# Fitting a helical minibinder to an acidic surface of VacJ

This site on the target, VacJ, poses a problem of mixed chemistry. Aspartates and glutamates crowd its helices and loops, interspersed with exposed backbone and nonpolar side chains. A binder must displace water from this surface and compensate the polar groups it covers. Because the structures and binding effects described here are model predictions, experiments might show something different.

Target sequence: MKLLNRSALSVKPTQAFVDWINSLEPTVGEDDLTLDDVERESTVYLIPEMDTPEALAAYVRERHLDLLETELRGWEEDSRQWPEPLDWALFEQFLIVEHSYLALDLDDEVPMEISEIDDELLLETDED

Starting binder, 92 residues: PSRARRRFLRVANRVVDAAKKKMKEMKRKIKNAKSKADKKKYEAKLAILISLLKQILALQAEANLPGVKGNRRAQYLLGKRARTILTKVARV

The predicted pose of the binder on its target:
């Protein structure tokens, strides 16, 4: 078991987020995504360790647009379909952030690898 | 096709194209490697890309099954998983 110099944010959707996804294509409701469906595809973000709850709150405030855009892009790559404006109010409406101070790597055998993400590959669909 | 299905097809095609492009690059690097350590590193990356390509091909097959092809919920979930694979390919 290995210690990390990181904490974790678990970013979970709200029903408002799920309602937005379902609004992208009208249906009769039988094929709607549920909160459980969306939550099961949630992302964990590694962040610096924070000394105080106030430091954590400030960090989330600073980074909230990066989190919001990442979550929106995960479900709809065309940013023209995103709700507007992208701001703190929308972040609070769409996402619940849960903090875990301690992050551990359970894999004793394989070292953690850190790589640059090829942003060009991830953004090509959104750059019409 | 539904919006969800169009998204899945677009993302899945990008995964396949990116994985194949990176696989070709890794094969070239393996052939030209100047040390055993470099060769082993590139072979490990190639193995990861092969696994990711197999995963997206399996999602494409699932997306085309009767009952799944027309199911918006299934296509959205498959699309999200395809984007997760795209992120993993982009990391290699």
């Amino acid at each position: 078991m290995k210690l990390l110099n990181r904490s974790a944010l678990s970013v979970k959707p709200t029903q408002a987020f799920v309602d937005w996804i379902n609004s992208l294509e009208p249906t009769v409701g039988e094929d709607d995504l549920t909160l459980d469906d969306v939550e099961r595809e949630s992302t964990v973000y590694l962040i610096p360790e924070m000394d105080t709850p106030e430091a954590l709150a400030a960090y989330v405030r600073e980074r909230h647009l990066d989190l919001l855009e990442t979550e929106l892009r995960g479900w709809e790559e065309d940013s023209r379909q995103w709700p507007e404006p992208l701001d703190w109010a929308l972040f609070e409406q769409f996402l619940i952030v849960e903090h875990s101070y301690l992050a551990l790597d359970l894999d004793d055998e394989v070292p953690m690898e850190i790589s640059e993400i090829d942003d060009e590959l991830l953004l090509e669909t959104d750059e019409d | 096709p539904s919006r969800a299905r169009r998204r899945f097809l677009r993302v899945a095609n990008r995964v396949v194209d990116a994985a194949k492009k990176k696989m070709k690059e890794m094969k070239r690097k393996i052939k030209n490697a100047k040390s055993k350590a470099d060769k082993k590193k590139y072979e490990a990356k190639l193995a990861i890309l092969i696994s990711l390509l197999k995963q997206i091909l399996a999602l494409q097959a699932e997306a085309n099954l009767p009952g799944v092809k027309g199911n918006r919920r299934a296509q959205y979930l498959l699309g999200k998983r395809a984007r997760t694979i795209l992120t993993k390919v982009a990391r290699v």

Each candidate is built from, and compared with, the best design so far, called the parent. Mutations are always in the binder, and VacJ residues are marked as the target's.

## Helix 3 and the middle of the site

The first candidate changes R to W at position 83. The arginine lies against target R73 and G74, forms a salt bridge with target E77 and hydrogen-bonds to the backbone of target L122. Our calculations indicate that the mutation strongly favors complex formation, and this becomes the parent. The tryptophan rests against the same residues, while binder R7 gains a hydrogen bond to the backbone of target R73. A broad, neutral ring probably covers this patch well while removing the repulsion between two arginines.

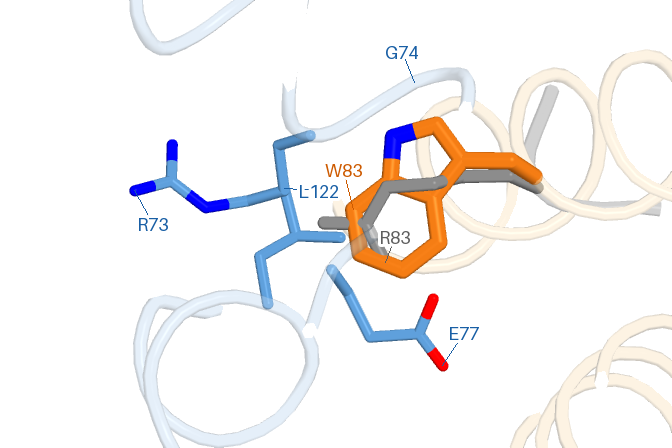
R to W at position 83, with the old side chain gray, the new one orange, and target R73, G74, E77 and L122 blue. In every panel, a dashed line is a polar contact in that particular model; only those that persist from model to model count as bonds in the text.

Next come A to K at position 4, L to M at 77 and W to S at 83. A4 grazes target E25, L77 touches target L33, D37 and W75, and W83 covers the patch just described. With these mutations, the binder is predicted to bind far more loosely, so the parent stays. No reliable bound arrangement emerges. Losing the large ring is a plausible cause, though it is not tested separately.

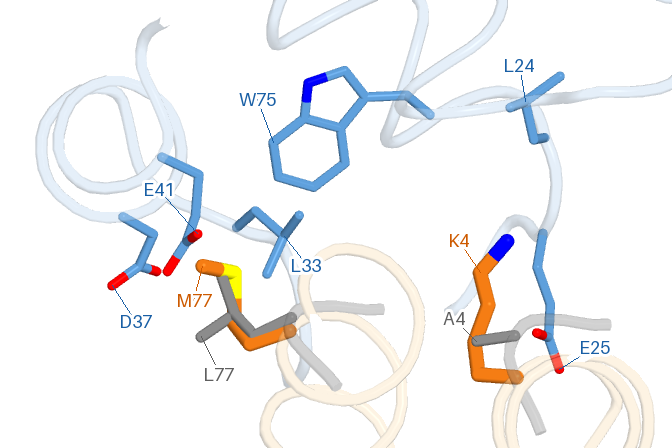
L to M at position 77 and A to K at 4, with target E25, L33, D37 and W75.

Another candidate pairs A to K at position 63 with K to R at 80. A63, in helix 2, has no lasting target contact, while K80 lies along target E41, G74 and W75. In the model, the pair leaves the binder about as sticky as before, and the parent is kept. K63 finds no partner, and R80 reproduces the lysine's contacts, including a hydrogen bond to the backbone of target E41. Either long cation seems to serve.

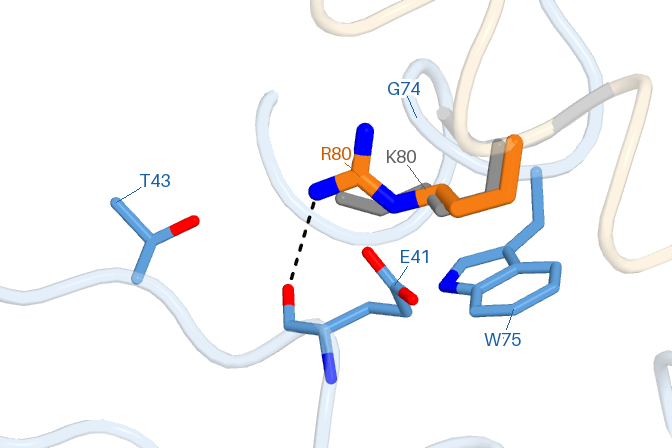
K to R at position 80, beside target E41, G74 and W75.

L to F at position 77 comes with R to Q at 91. L77 sits against target L33, D37 and W75, and the backbone of R91 hydrogen-bonds to target S115. The calculations indicate that this combination disfavors complex formation, and it is dropped. F77 trades target W75 for E41, Q91 adds contact with target I117, and binder R73 loses its backbone pairing with target D31. The rigid ring may fit less well than leucine, but either mutation could be responsible.

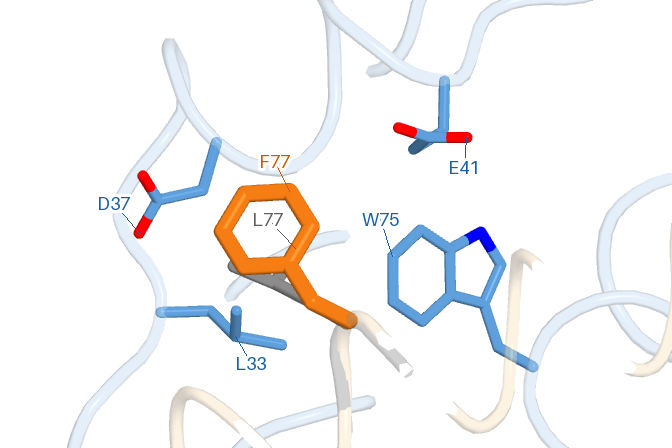
L to F at position 77, among target L33, D37, E41 and W75.

## Around the target's E25 loop

R to D at position 3 alters a helix 1 residue that touches target L24, E25 and Q81 and forms a salt bridge with target E76. This variant is expected to bind more loosely, so the parent stands. Aspartate keeps the backbone hydrogen bond to target E25 but loses the bridge and brings its own negative charge close to that glutamate. Attraction has probably given way to repulsion.

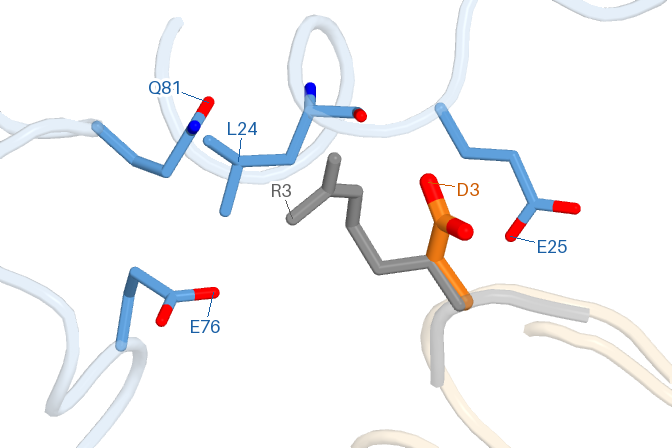
R to D at position 3, near target L24, E25, E76 and Q81.

The next candidate combines R to K at position 3, Y to K at 76 and W to E at 83. R3 pairs with target E76, Y76 leans on target I21 and L33, and W83 spans target G74 and its neighbors. The mutations render the modelled binder far less sticky and are set aside. The complex is too uncertain to read contacts from, although an acid beside target E77 is a reasonable suspect.

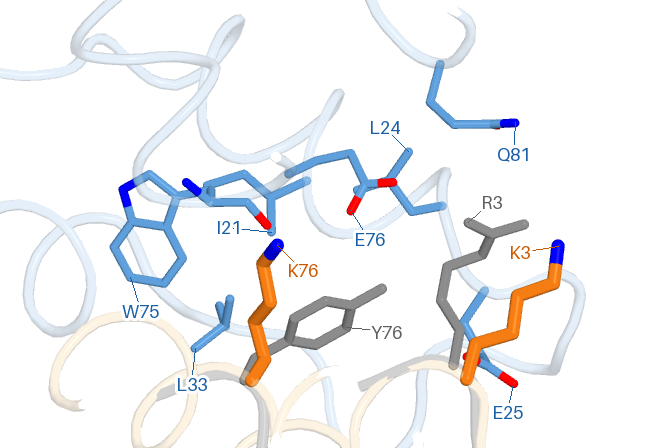
R to K at position 3 and Y to K at 76, overlaid on the parent's pose near target I21, E25, L33 and E76.

Now consider R to W at position 7, N to R at 71 and R to Y at 72. R7 hydrogen-bonds to the backbone of target R73, G74 and W75 and pairs with target E77. The loop residue N71 skims target D31, and R72 contacts target N22, E25, D31 and D32. Our calculations indicate that the set disfavors complex formation, and it is not kept. R71 forms a salt bridge with target D31, and Y72 bonds to the backbone of target I21 but gives up the bridge to target D32. W7 hydrogen-bonds to target E77 yet loses the arginine's backbone bonds. The losses apparently outweigh the gains.

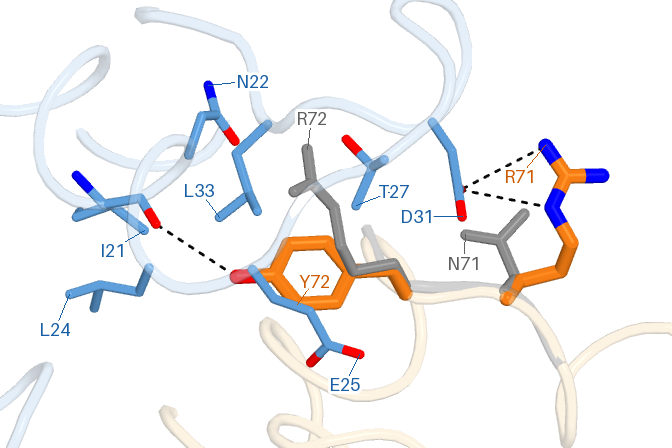
R to Y at position 72 and N to R at 71, with target I21, E25, T27, D31 and L33.

A to S at position 4, A to R at 44 and Y to K at 76 follow together. A4 only brushes target E25, A44 has no steady partner, and Y76 touches target I21 and L33. Once these are in place, the binder is predicted to bind more tightly, and it becomes the parent. S4 hydrogen-bonds to target E25, K76 bonds to that residue's backbone, and R44 forms a salt bridge from helix 2 to target E113. Donors and cations plausibly suit these acidic loops, though no single mutation can take the credit.

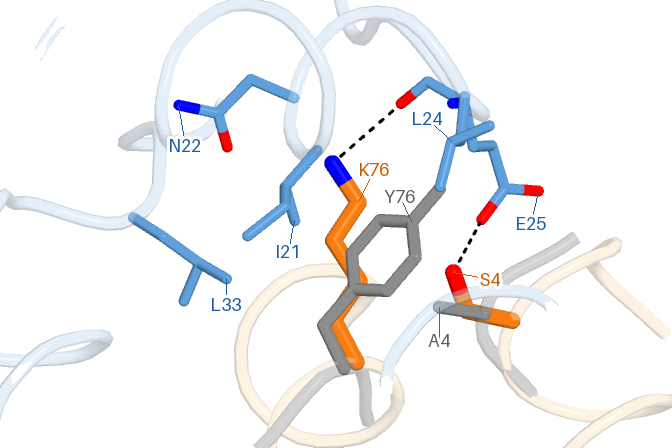
Y to K at position 76 and A to S at 4, near target I21, E25 and L33.

## The target's G74 patch and C-terminal stretch

W to E at position 83, made alone, replaces the ring lying against target R73, G74, E77 and L122. In the model, it makes the binder far less sticky, so tryptophan stays. The glutamate touches only target G74, and the binder shifts on the surface. Any attraction to target R73 seems too small to offset the lost coverage and likely repulsion from target E77.

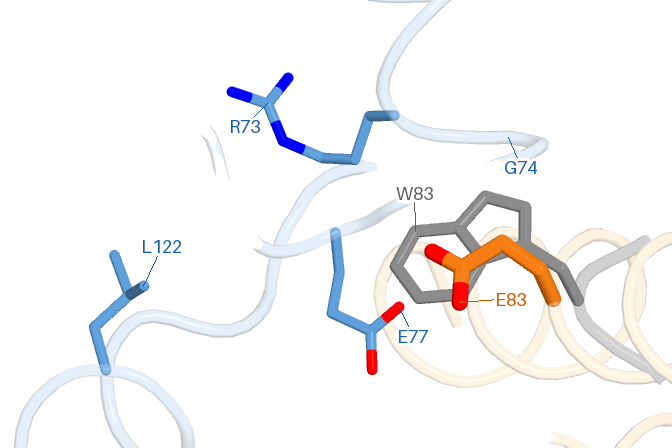
W to E at position 83, facing target R73, G74, E77 and L122.

R to M at position 3 accompanies L to V at 86. R3 bridges to target E76, and L86 contacts target L121 and L122. The calculations indicate that the pair disfavors complex formation, leaving the parent unchanged. Methionine stays against target E25 but cannot form a salt bridge, and the shorter valine reaches only target L121. Either loss could matter.

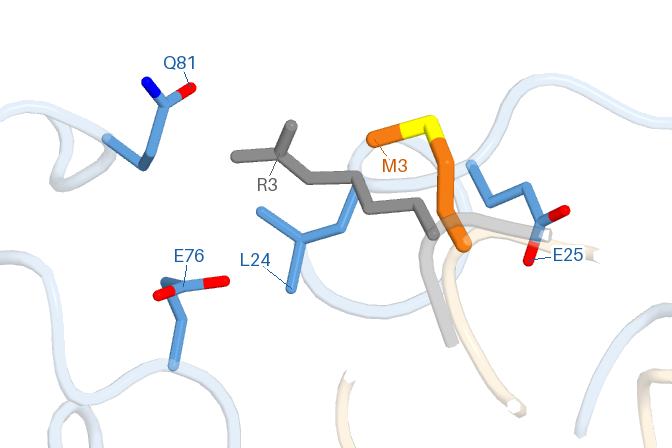
R to M at position 3, with target L24, E25, E76 and Q81.

The following candidate carries K to E at position 41 and R to A at 91. K41 just reaches target E113, and R91 bonds through its backbone to target S115. This variant is predicted to bind more tightly and takes over as parent. Binder E41 has no steady target contact, while A91 settles against target I117, and binder R14 gains hydrogen bonds to the backbone of target L121 and L122. A small side chain may help this stretch seat, but the mutations are not tested apart.

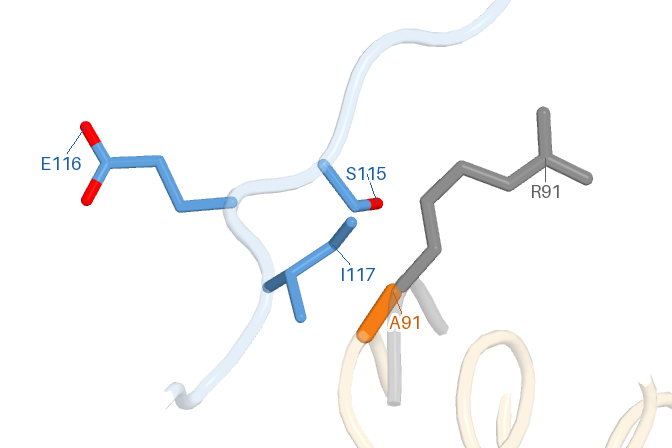
R to A at position 91, beside target S115, E116 and I117.

R to L at position 7 replaces the arginine that bonds to the target backbone from R73 to W75 and pairs with target E77. The mutation renders the modelled binder much less sticky and is not carried forward. Leucine merely touches target E77, and binder W83 loses contact with that residue. Arginine's charge and array of hydrogen-bond donors probably matter here, since neither leucine nor the earlier tryptophan reproduces them.

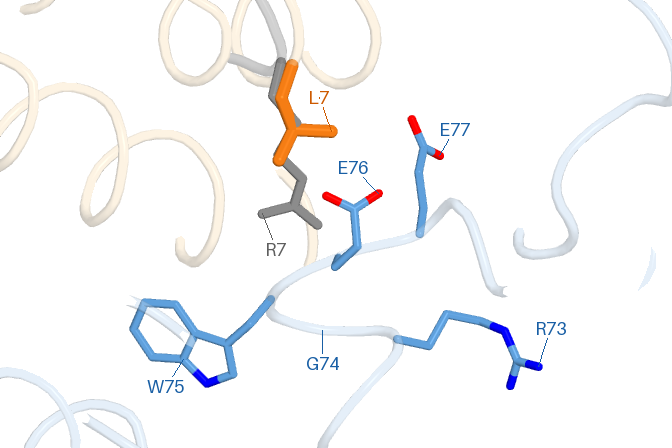
R to L at position 7, against target R73, G74, W75 and E77.

R to K at position 3 is now combined with W to E at 83. The parent's arginine pairs with target E76, and its tryptophan covers the patch around target G74. Our calculations indicate that these mutations strongly disfavor complex formation, so the parent remains. K3 bonds to the backbone of target L24 but misses target E76, and E83 again touches only target G74. Given its effect alone, the glutamate could explain the result, leaving the lysine's cost unclear.

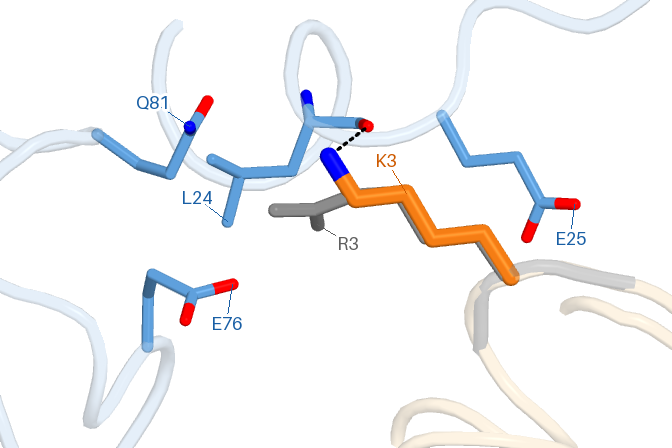
R to K at position 3, near target L24, E25, E76 and Q81.

## Along the binding faces of helices 1 and 3

R to K at position 72 changes a residue that forms a salt bridge with target E25 and touches target T27 and D31. With lysine there, the binder is expected to bind about as before, and the parent is retained. K72 stays against target E25 and T27 without the bridge, suggesting that this ion pair contributes little.

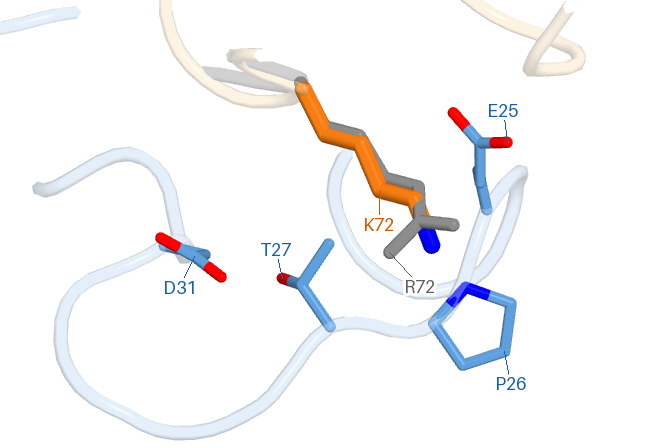
R to K at position 72, beside target E25, T27 and D31.

Another candidate joins S to E at position 4, L to N at 77 and A to K at 90. S4 bonds to target E25, L77 touches target L33 and D37, and A90 nestles against target L121 and L122 while pairing backbones with target D118. In the model, the set makes the binder far less sticky, and it is discarded. No dependable placement is found. Repulsion at position 4, lost nonpolar contact at 77 and crowding at 90 are all possible.

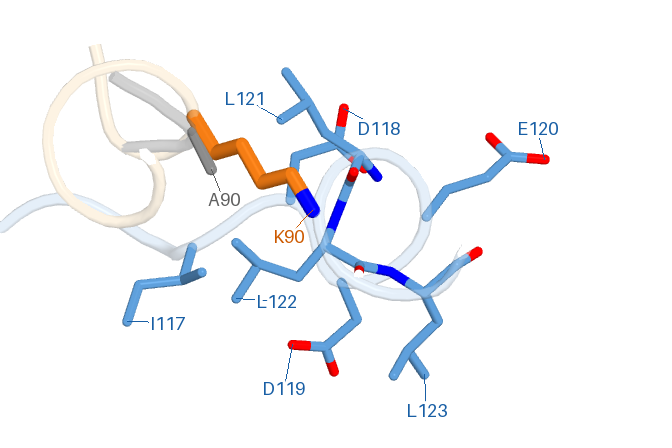
A to K at position 90, overlaid on the parent's pose near target D118, L121 and L122.

L to K at position 77, R to E at 81 and A to I at 90 all fall on helix 3. L77 meets target L33 and D37, R81 forms a salt bridge with target E41, and A90 adjoins target L121 and L122. The calculations indicate that this set strongly disfavors complex formation, and the parent stays. Without a trustworthy complex, we can only infer that E81 might repel target E41, or that the other replacements fit poorly.

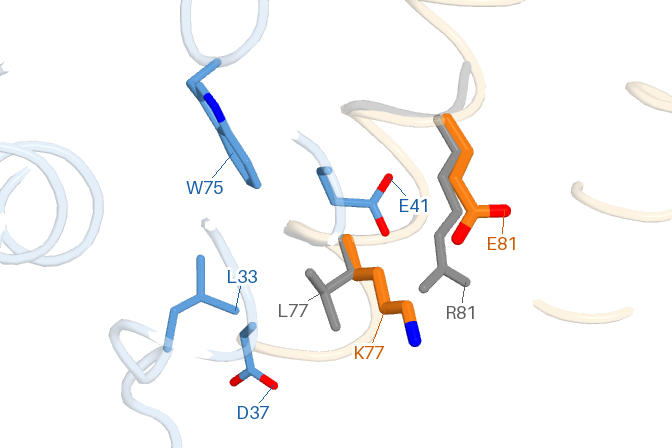
L to K at position 77 and R to E at 81, overlaid on the parent's pose with target L33, D37, E41 and W75.

Next are R to W at position 7, R to L at 14 and R to E at 81. R7 and R14 hydrogen-bond to the target backbone around G74 and L121 respectively, and R81 pairs with target E41. This variant is predicted to bind far more loosely and is not kept. Its position on the target is unresolved, but removing these arginines probably sacrifices both hydrogen bonding and charge attraction.

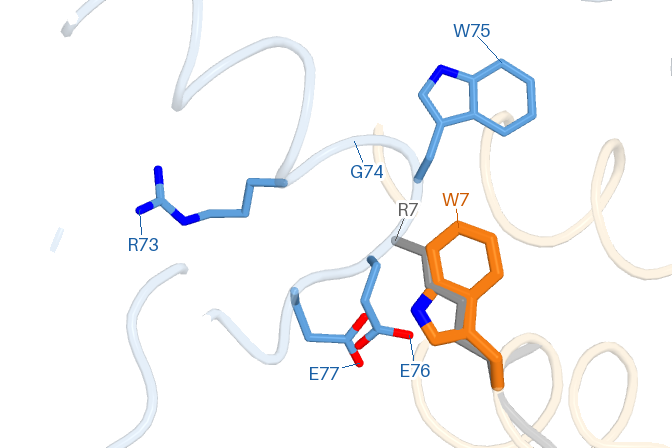
R to W at position 7, overlaid on the parent's pose beside target R73, G74, W75 and E77.

L to K at position 9 comes with R to E at 73 and W to E at 83. L9 has no persistent target contact, binder R73 bridges to target D37, and W83 lies across target R73, G74, E77 and L122. The mutations render the modelled binder far less sticky, so the parent holds. New contacts cannot be assigned reliably. The result agrees with the other E83 variants, and an acid facing target D37 may add to the penalty.

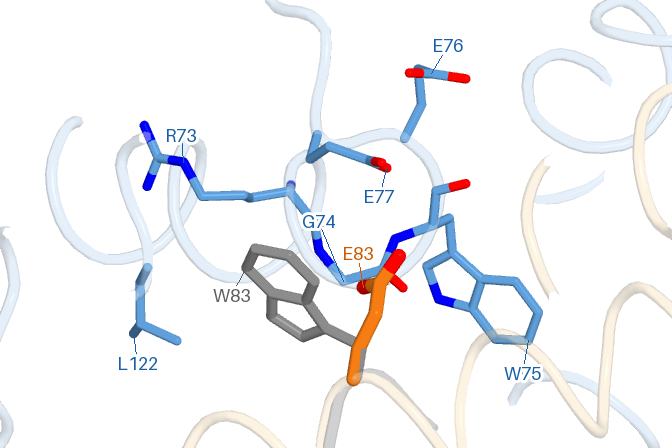
W to E at position 83, overlaid on the parent's pose with target R73, G74, E77 and L122.

## The whole interface

The best design overall is the current parent, which is predicted to bind far better than the start. It carries A to S at position 4, K to E at 41, A to R at 44, Y to K at 76, R to W at 83 and R to A at 91.

Final sequence: PSRSRRRFLRVANRVVDAAKKKMKEMKRKIKNAKSKADKKEYERKLAILISLLKQILALQAEANLPGVKGNRRAQKLLGKRAWTILTKVAAV

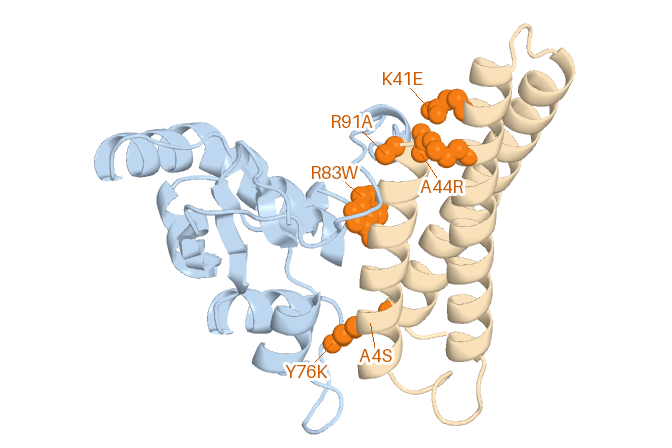
The final complex, with the target pale blue, the binder pale orange and side chains that differ from the start as orange spheres.

The predictions favor a binder with a broad, neutral side chain on the target's G74 patch and positive charges around it. Single mutations give the clearest support to tryptophan at position 83 and arginine at 7, which engages both target backbone and target E77. Arginine is also preferred at 3, where no tested replacement keeps the bridge to target E76. Lysine and arginine appear interchangeable at 72 and 80.

Evidence from combined mutations is less specific. It favors keeping binder R14 against the target backbone, and binder R73 and R81 opposite target D37 and E41. It also supports S4, R44 and K76 as polar partners, leucines at 77 and 86 for nonpolar contact, and small alanines at 90 and 91. The models argue against shrinking or charging position 83, stripping the hydrogen-bond donors from position 7, and placing acidic side chains directly opposite the target's carboxylates.